# Designing a minibinder for the putative monooxygenase YcnE

The target is the putative monooxygenase YcnE from Vibrio.

Target sequence: MSQFCLIAEIQAHQGKAEAIEAQLKILVEASRKEEGCVAYELYRDETKADLFIMREIWASEQVLEQHQQTAHFQNFVAVAEKENLMASLVARPLTLVV

Starting binder sequence: RFVFEAYDAATGELLYSIDLNALPEEGSGRTHEYKWFAPDGRFFYRALIEGYRISPRAERLVDRIAELVAADLDPDEIEAEVREAHAEIAR

Predicted structure:
Amino acid sequence: MSQFCLIAEIQAHQGKAEAIEAQLKILVEASRKEEGCVAYELYRDETKADLFIMREIWASEQVLEQHQQTAHFQNFVAVAEKENLMASLVARPLTLVV
Amino acid sequence: RFVFEAYDAATGELLYSIDLNALPEEGSGRTHEYKWFAPDGRFFYRALIEGYRISPRAERLVDRIAELVAADLDPDEIEAEVREAHAEIAR
Repeated sequence: MSQFCLIAEIQAHQGKAEAIEAQLKILVEASRKEEGCVAYELYRDETKADLFIMREIWASEQVLEQHQQTAHFQNFVAVAEKENLMASLVARPLTLVV
Repeated sequence: RFVFEAYDAATGELLYSIDLNALPEEGSGRTHEYKWFAPDGRFFYRALIEGYRISPRAERLVDRIAELVAADLDPDEIEAEVREAHAEIAR
């Protein structure tokens, strides 16, 4: 009941999709090792160009906040900002139905 | 609560903040966060919206902001356009 579910929609800037995918793969590998990471799955949308979707389930919202303070998360943010990889980032919380 | 912020990407300086609360949300709930990054990497923008559902008026404004950032307008131009759109939508 306390799990926090979300999707993050990450739009790459034109020409940056391969670069951000590489960085997102590094983030996935490290994030899956975190205590409290229930699911961390990266998808690439088949219709919208250069759109990535991360499906995330955390043991709690507090655990998600801790994830955002990790070195590997901060490194992803730093690289994405330095190289201007993302056009947008939208976090969409979800309620589990079944 | 609905707030729109613009930042200098190199320094992290807040350039301005716009209170868009005239587009009220029904009930409190989850915070929805939107971030946009200028194509040249010089600026980024952030919107925070509290509410169980994002109202159609708030969605219209979010869509407009996305268009403005993608059009690579300067932060001052975006500020003016967002304030105008907010006033129009809030009527």

All structures and binding outcomes here are computer predictions, not laboratory measurements.

## The binder's third strand

What happens when the binder's Lys35 changes to Arg and Pro39 to Ile? This variant is predicted to bind far worse than the parent sequence, the best design so far, and is set aside. In the parent, Lys35 on the third strand rests against the target's Leu89, and their backbones hydrogen-bond. Pro39, in the following loop, makes a backbone hydrogen bond to the target's Asn84. The variant has no reliable placement, so losing proline's rigidity is only a possible explanation.

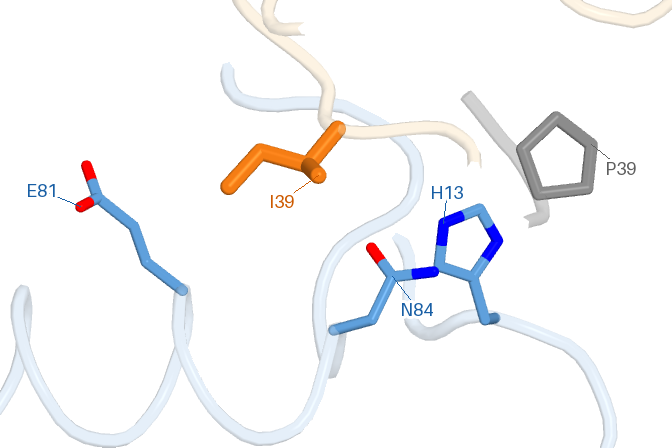
Pro39 to Ile is overlaid on the parent's pose, with the old side chain gray, the new one orange, and target residues His13, Glu81 and Asn84 blue. These views use one predicted model apiece and draw its polar contacts as dashes; the text goes by what most predictions agree on, which may be fewer bonds.

How does the binder respond to Phe4 to Leu, Glu33 to Phe and Lys35 to Ile? Together they are predicted to destabilize the complex, and none is kept. The binder's Phe4, on its first strand, has no lasting target contact, whereas Glu33 and Lys35 pair backbone to backbone with the target's Ala91 and Leu89. The variant's pose is uncertain, and no single mutation can be blamed.

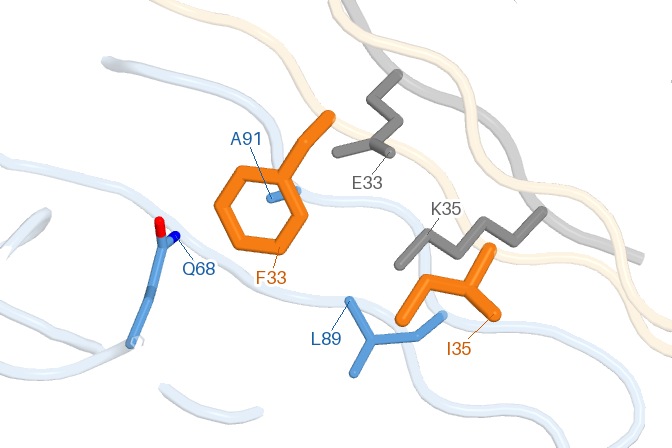
Glu33 to Phe and Lys35 to Ile are shown with target residues Gln68, Leu89 and Ala91.

What does Glu33 to Arg do alone? It is predicted to be damaging, so Glu33 stays. Arginine preserves the backbone bond to the target's Ala91, but the binder's Phe37 loses contact with the target's Ser88. Reversing the charge may subtly disturb the strand, although the contacts give no clear cause.

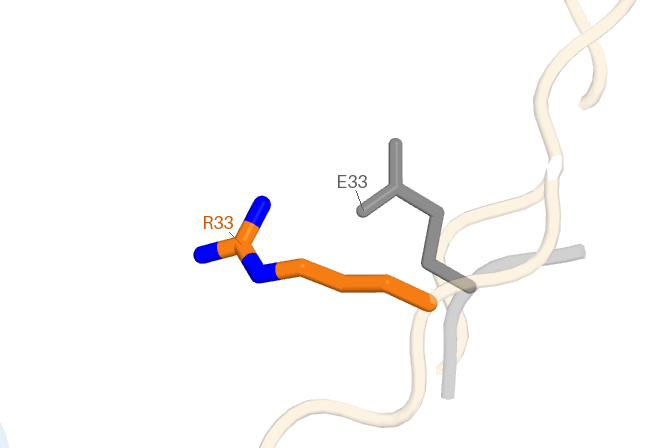
Glu33 to Arg is shown, with no target residue near enough to be drawn.

## The loops around the strand

What follows from Asp40 to Ser and Asp74 to Pro? The pair is predicted to stabilize the complex, and this variant becomes the parent sequence. Loop position 40 only grazes the target's Asn84 before and after, and loop position 74 has no steady target contact. Phe37 again loses the target's Ser88, so that contact appears dispensable. Less negative charge or a stiffer loop might help, but the contacts do not explain the gain.

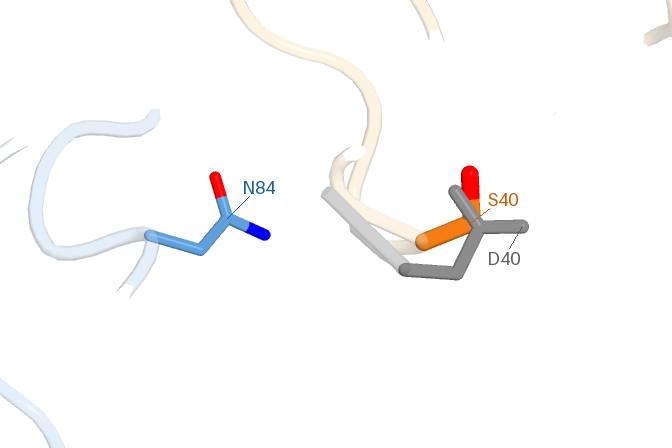
Asp40 to Ser is shown beside the target's Asn84.

How does a variant with Ala9 to Lys, Thr31 to Pro and His32 to Pro fare? It is predicted to bind better, and all three mutations carry forward. Where Ala9 had no lasting contact, the longer lysine reaches from its loop to lie against the target's Glu81 and hydrogen-bond to its backbone. Position 31, which brushed the target's Pro93, now also brushes Ala91, and position 32 shifts from the target's Pro93 to Arg92. The prolines may steady the entry into the strand, but their contribution cannot be separated from lysine's.

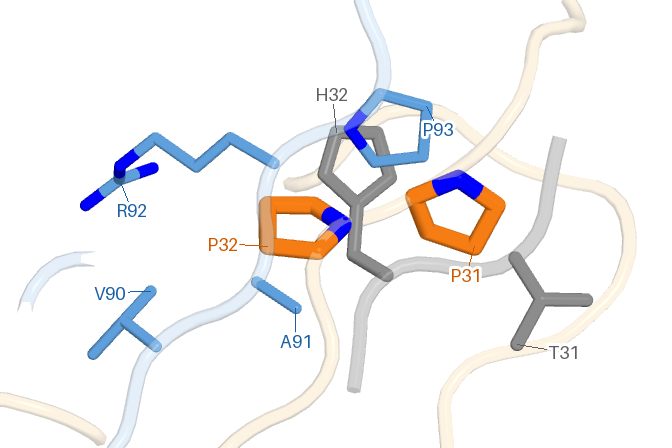
Thr31 to Pro and His32 to Pro are shown with target residues Val90, Ala91, Arg92 and Pro93.

What comes of Phe37 to Tyr, Ala38 to Ser and Gly41 to Ala? The combination is predicted to be severely damaging and is dropped. In the parent, Phe37 nestles against the target's Met86 and Ala87 and makes backbone hydrogen bonds to His13 and Ala87. Ala38 bonds through its backbone to the target's Asn84, which Gly41 skims. The variant cannot be placed with confidence. Tyrosine's hydroxyl might crowd the site, or alanine might strain a turn suited to glycine.

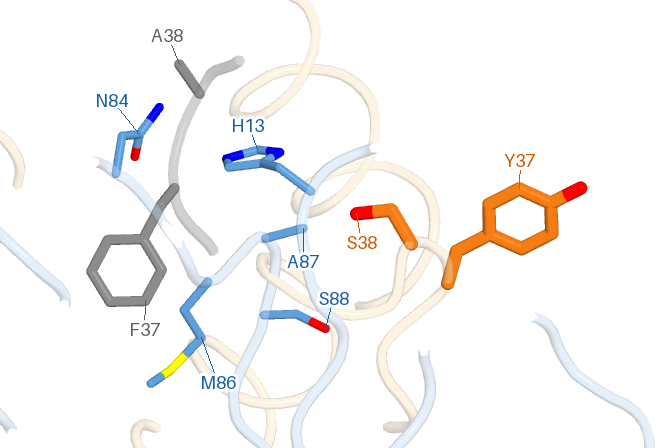
Phe37 to Tyr and Ala38 to Ser are overlaid on the parent's pose near target residues His13, Asn84, Met86, Ala87 and Ser88.

## Strand side chains and neighboring loops

What is the effect of Tyr34 to Phe? The variant is predicted to bind worse, and the parent keeps tyrosine. Both rings lie against the target's Val90, so the contacts do not account for the difference. Because only the hydroxyl is removed, a polar tip appears useful at this strand position.

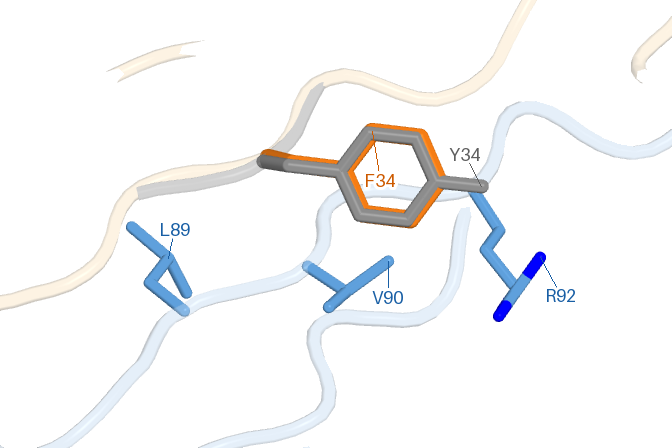
Tyr34 to Phe is shown with target residues Leu89, Val90 and Arg92.

How do Lys9 to Tyr and Arg30 to Glu affect the design? They are predicted to destabilize the complex greatly, so neither is adopted. The parent's Lys9 engages the target's Glu81, while Arg30, in the loop before the strand, leans on the target's Phe4 and Pro93. No dependable pose emerges for the variant. Both mutations remove positive charge near acidic target residues, and Glu30 could repel the target's Glu61, which formed a salt bridge with Arg30 in the starting design.

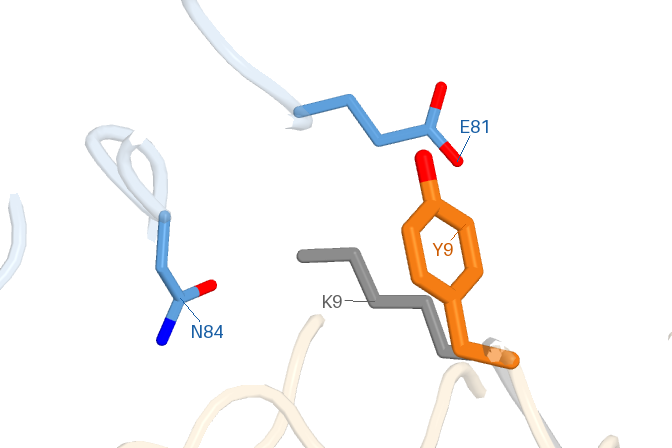
Lys9 to Tyr is overlaid on the parent's pose near target residues Glu81 and Asn84.

What about Ala38 to Ser by itself? This mutation is predicted to be advantageous and joins the parent sequence. Ser38 keeps the backbone hydrogen bond to the target's Asn84 and regains one to His13 that the starting design had, although Lys9 loses its bond to the target's Glu81. Since these bonds use the loop's backbone, serine may act by adjusting its shape. The earlier setback with Ser38 therefore probably involved Tyr37, Ala41 or the combination.

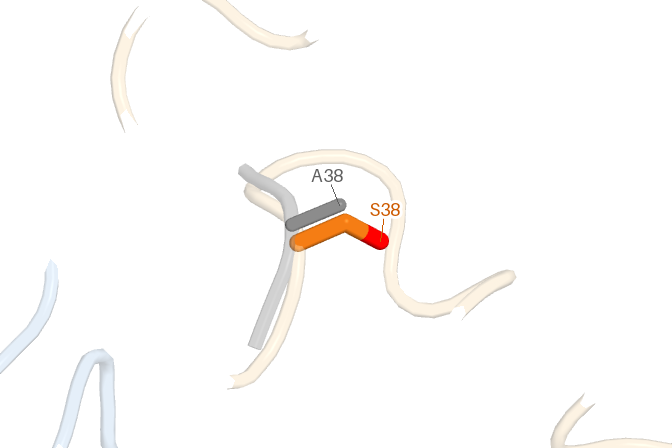
Ala38 to Ser is shown, with no target residue within drawing range.

Where do Arg30 to Ser and Pro39 to His lead? Predicted binding is much worse, and the parent stands. Its Arg30 covers the target's Phe4 and Pro93, while Pro39 sits against the target's His13 and bonds to Asn84. The variant has no trustworthy pose. Serine may be too short for the first patch and histidine may loosen the loop at the second, but the effects cannot be told apart.

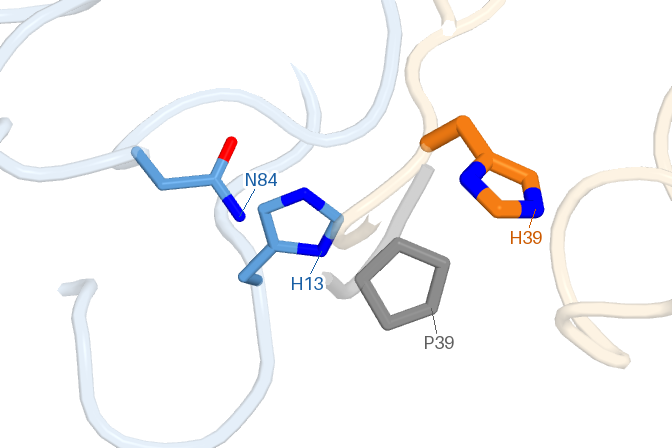
Pro39 to His is overlaid on the parent's pose near target residues His13 and Asn84.

What results from Tyr34 to Ile and Lys35 to Met? The pair is predicted to destabilize the complex and is discarded. Ile34 still meets the target's Val90, and Met35 retains lysine's packing and backbone bond with Leu89. Lys9 even recovers its bond to the target's Glu81, and Arg30 its salt bridge with Glu61, so the contacts do not explain the decline. Like phenylalanine, isoleucine lacks Tyr34's hydroxyl, though methionine may also contribute.

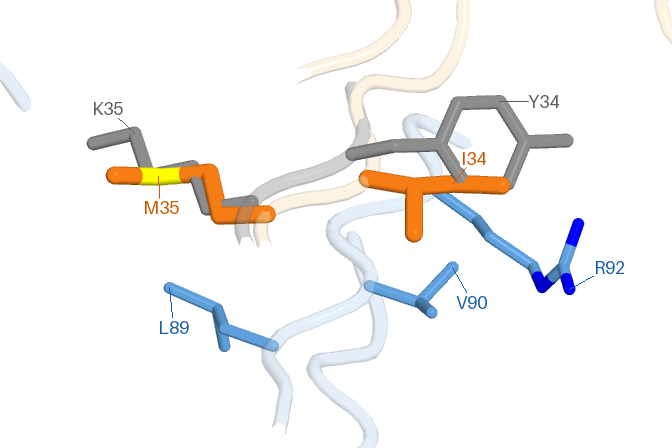
Tyr34 to Ile and Lys35 to Met are shown with target residues Leu89, Val90 and Arg92.

## The scaffold and the loop at position 30

How does the design fare with Pro24 to Ala and Val62 to Leu? It is predicted to bind better and becomes the new parent sequence. Neither position 24, in a loop, nor position 62, in the first helix, has steady target contact before or after. Any benefit is presumably indirect, perhaps because leucine suits a helix better than valine or alanine lets the loop relax.

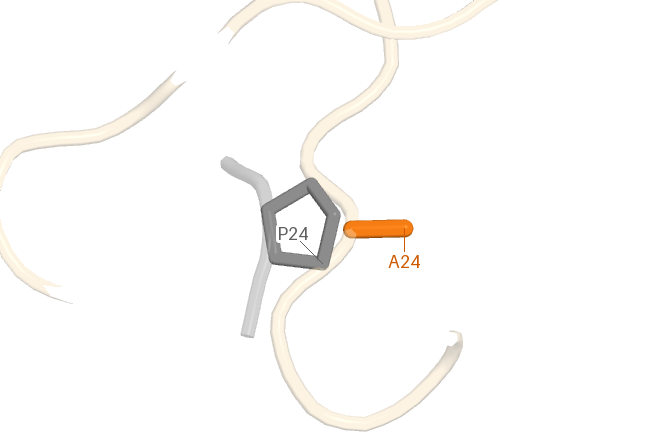
Pro24 to Ala is shown, with no target residue close enough to appear.

What do Arg30 to His, Lys35 to Leu and Phe44 to Arg bring? They are predicted to be tolerated, with about the same outcome, and the parent is retained. His30 still contacts the target's Phe4 and Pro93 but gives up arginine's packing and salt bridge with Glu61. Leu35 preserves both kinds of contact with the target's Leu89. Position 44, on the fourth strand, remains without steady target contact, and Phe37 loses its packing against the target's Ala87. The salt bridge seems optional, unless another mutation compensates.

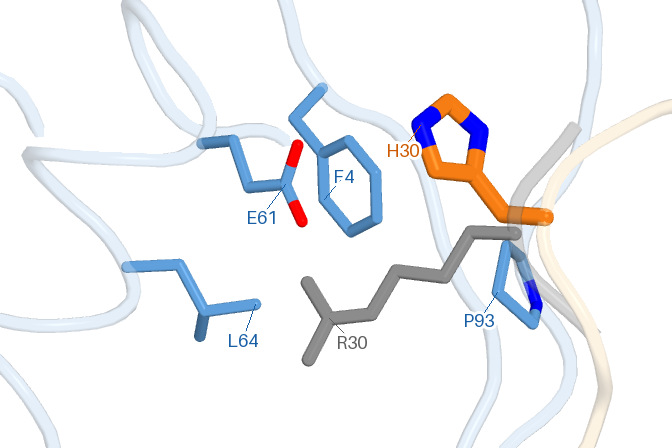
Arg30 to His is shown with target residues Phe4, Glu61, Leu64 and Pro93.

And Arg30 to His together with Ser55 to Thr? Predicted binding is essentially unchanged, so the parent stays. Histidine again lies against the target's Phe4 and Pro93, this time replacing the Glu61 salt bridge with a hydrogen bond. Loop position 55 makes no lasting target contact with either residue. Both His30 variants suggest that covering this patch matters more than a full positive charge.

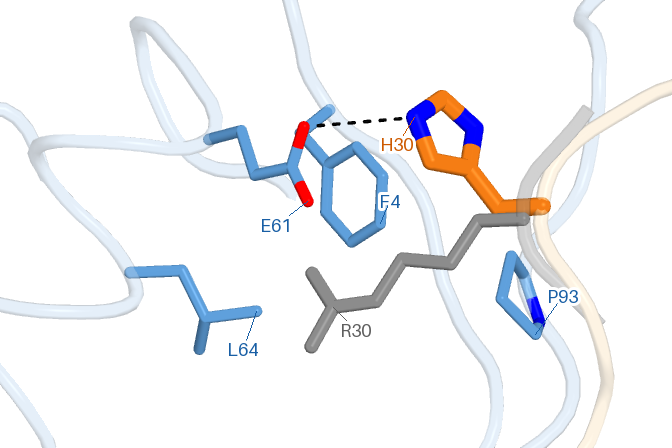
Arg30 to His in this variant is shown among target residues Phe4, Glu61, Leu64 and Pro93.

## The strand and its exit loop

What happens with Pro39 to Leu and Glu59 to Asp? The variant is predicted to bind far worse, has no reliable pose and is set aside. The parent's Pro39 contacts the target's His13 and Asn84, whereas Glu59, in the first helix, has no steady target partner. Aspartate could weaken that helix, but this is the third large setback involving Pro39. Its ring plausibly holds the loop in shape, although it is never replaced alone.

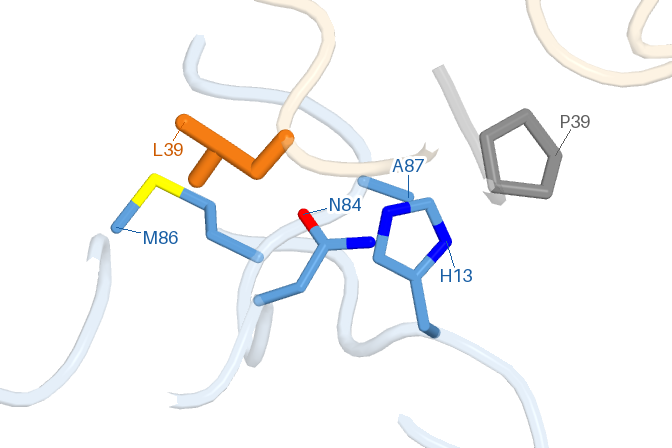
Pro39 to Leu is overlaid on the parent's pose near target residues His13, Asn84, Met86 and Ala87.

How do Glu33 to Tyr, Phe37 to Leu and Gly41 to His turn out? Together they are predicted to be highly damaging, and none carries forward. In the parent, Glu33 pairs with the target's Ala91, Phe37 engages His13, Met86 and Ala87, and Gly41 lightly touches Asn84. The variant's placement is unresolved. Leucine may fill the site less well than a flat ring, but Gly41 also changes whenever Phe37 does, and even Glu33 alone has appeared sensitive.

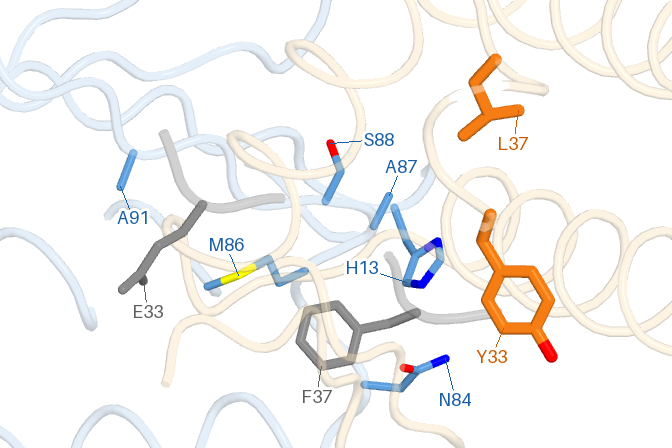
Phe37 to Leu and Glu33 to Tyr are overlaid on the parent's pose near target residues His13, Asn84, Met86, Ala87, Ser88 and Ala91.

## What this target wants from a binder

The best design overall is the variant that introduces Pro24 to Ala and Val62 to Leu. It also carries Ala9 to Lys, Thr31 to Pro, His32 to Pro, Ala38 to Ser, Asp40 to Ser and Asp74 to Pro. It is predicted to bind far better than the starting design, with a confidently modelled interface.

Final binder sequence: RFVFEAYDKATGELLYSIDLNALAEEGSGRPPEYKWFSPSGRFFYRALIEGYRISPRAERLLDRIAELVAADLPPDEIEAEVREAHAEIAR

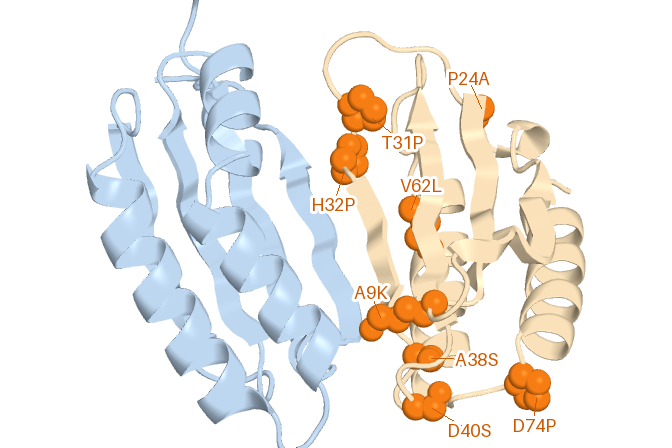
The final complex has the target in pale blue, the binder in pale orange, and side chains that differ from the start as orange spheres.

The predictions favor a binder strand that pairs with the target's strand, with binder positions 33, 35 and 37 hydrogen-bonding to the backbones of Ala91, Leu89 and Ala87. Along it they favor Glu33, a ring with a hydroxyl at 34 against the target's Val90, and Phe37 against Met86 and Ala87. Position 35 takes lysine or apparently leucine, and the retained Trp36 rests on the target's Ser88.

Before the strand, the predictions favor arginine or histidine at 30 to cover the target's Phe4 and Pro93 and reach Glu61. After it, they favor Ser38 and Pro39, presenting backbone groups to the target's His13 and Asn84. Lys9 beside the target's Glu81 and the prolines at 31 and 32 are supported only as a group.

The clearest things to avoid are arginine at 33 and removal of the Tyr34 hydroxyl, each predicted to be damaging alone. Replacing Pro39, Phe37 or Gly41, or placing glutamate or serine at 30, accompanies large predicted losses, though always alongside other mutations.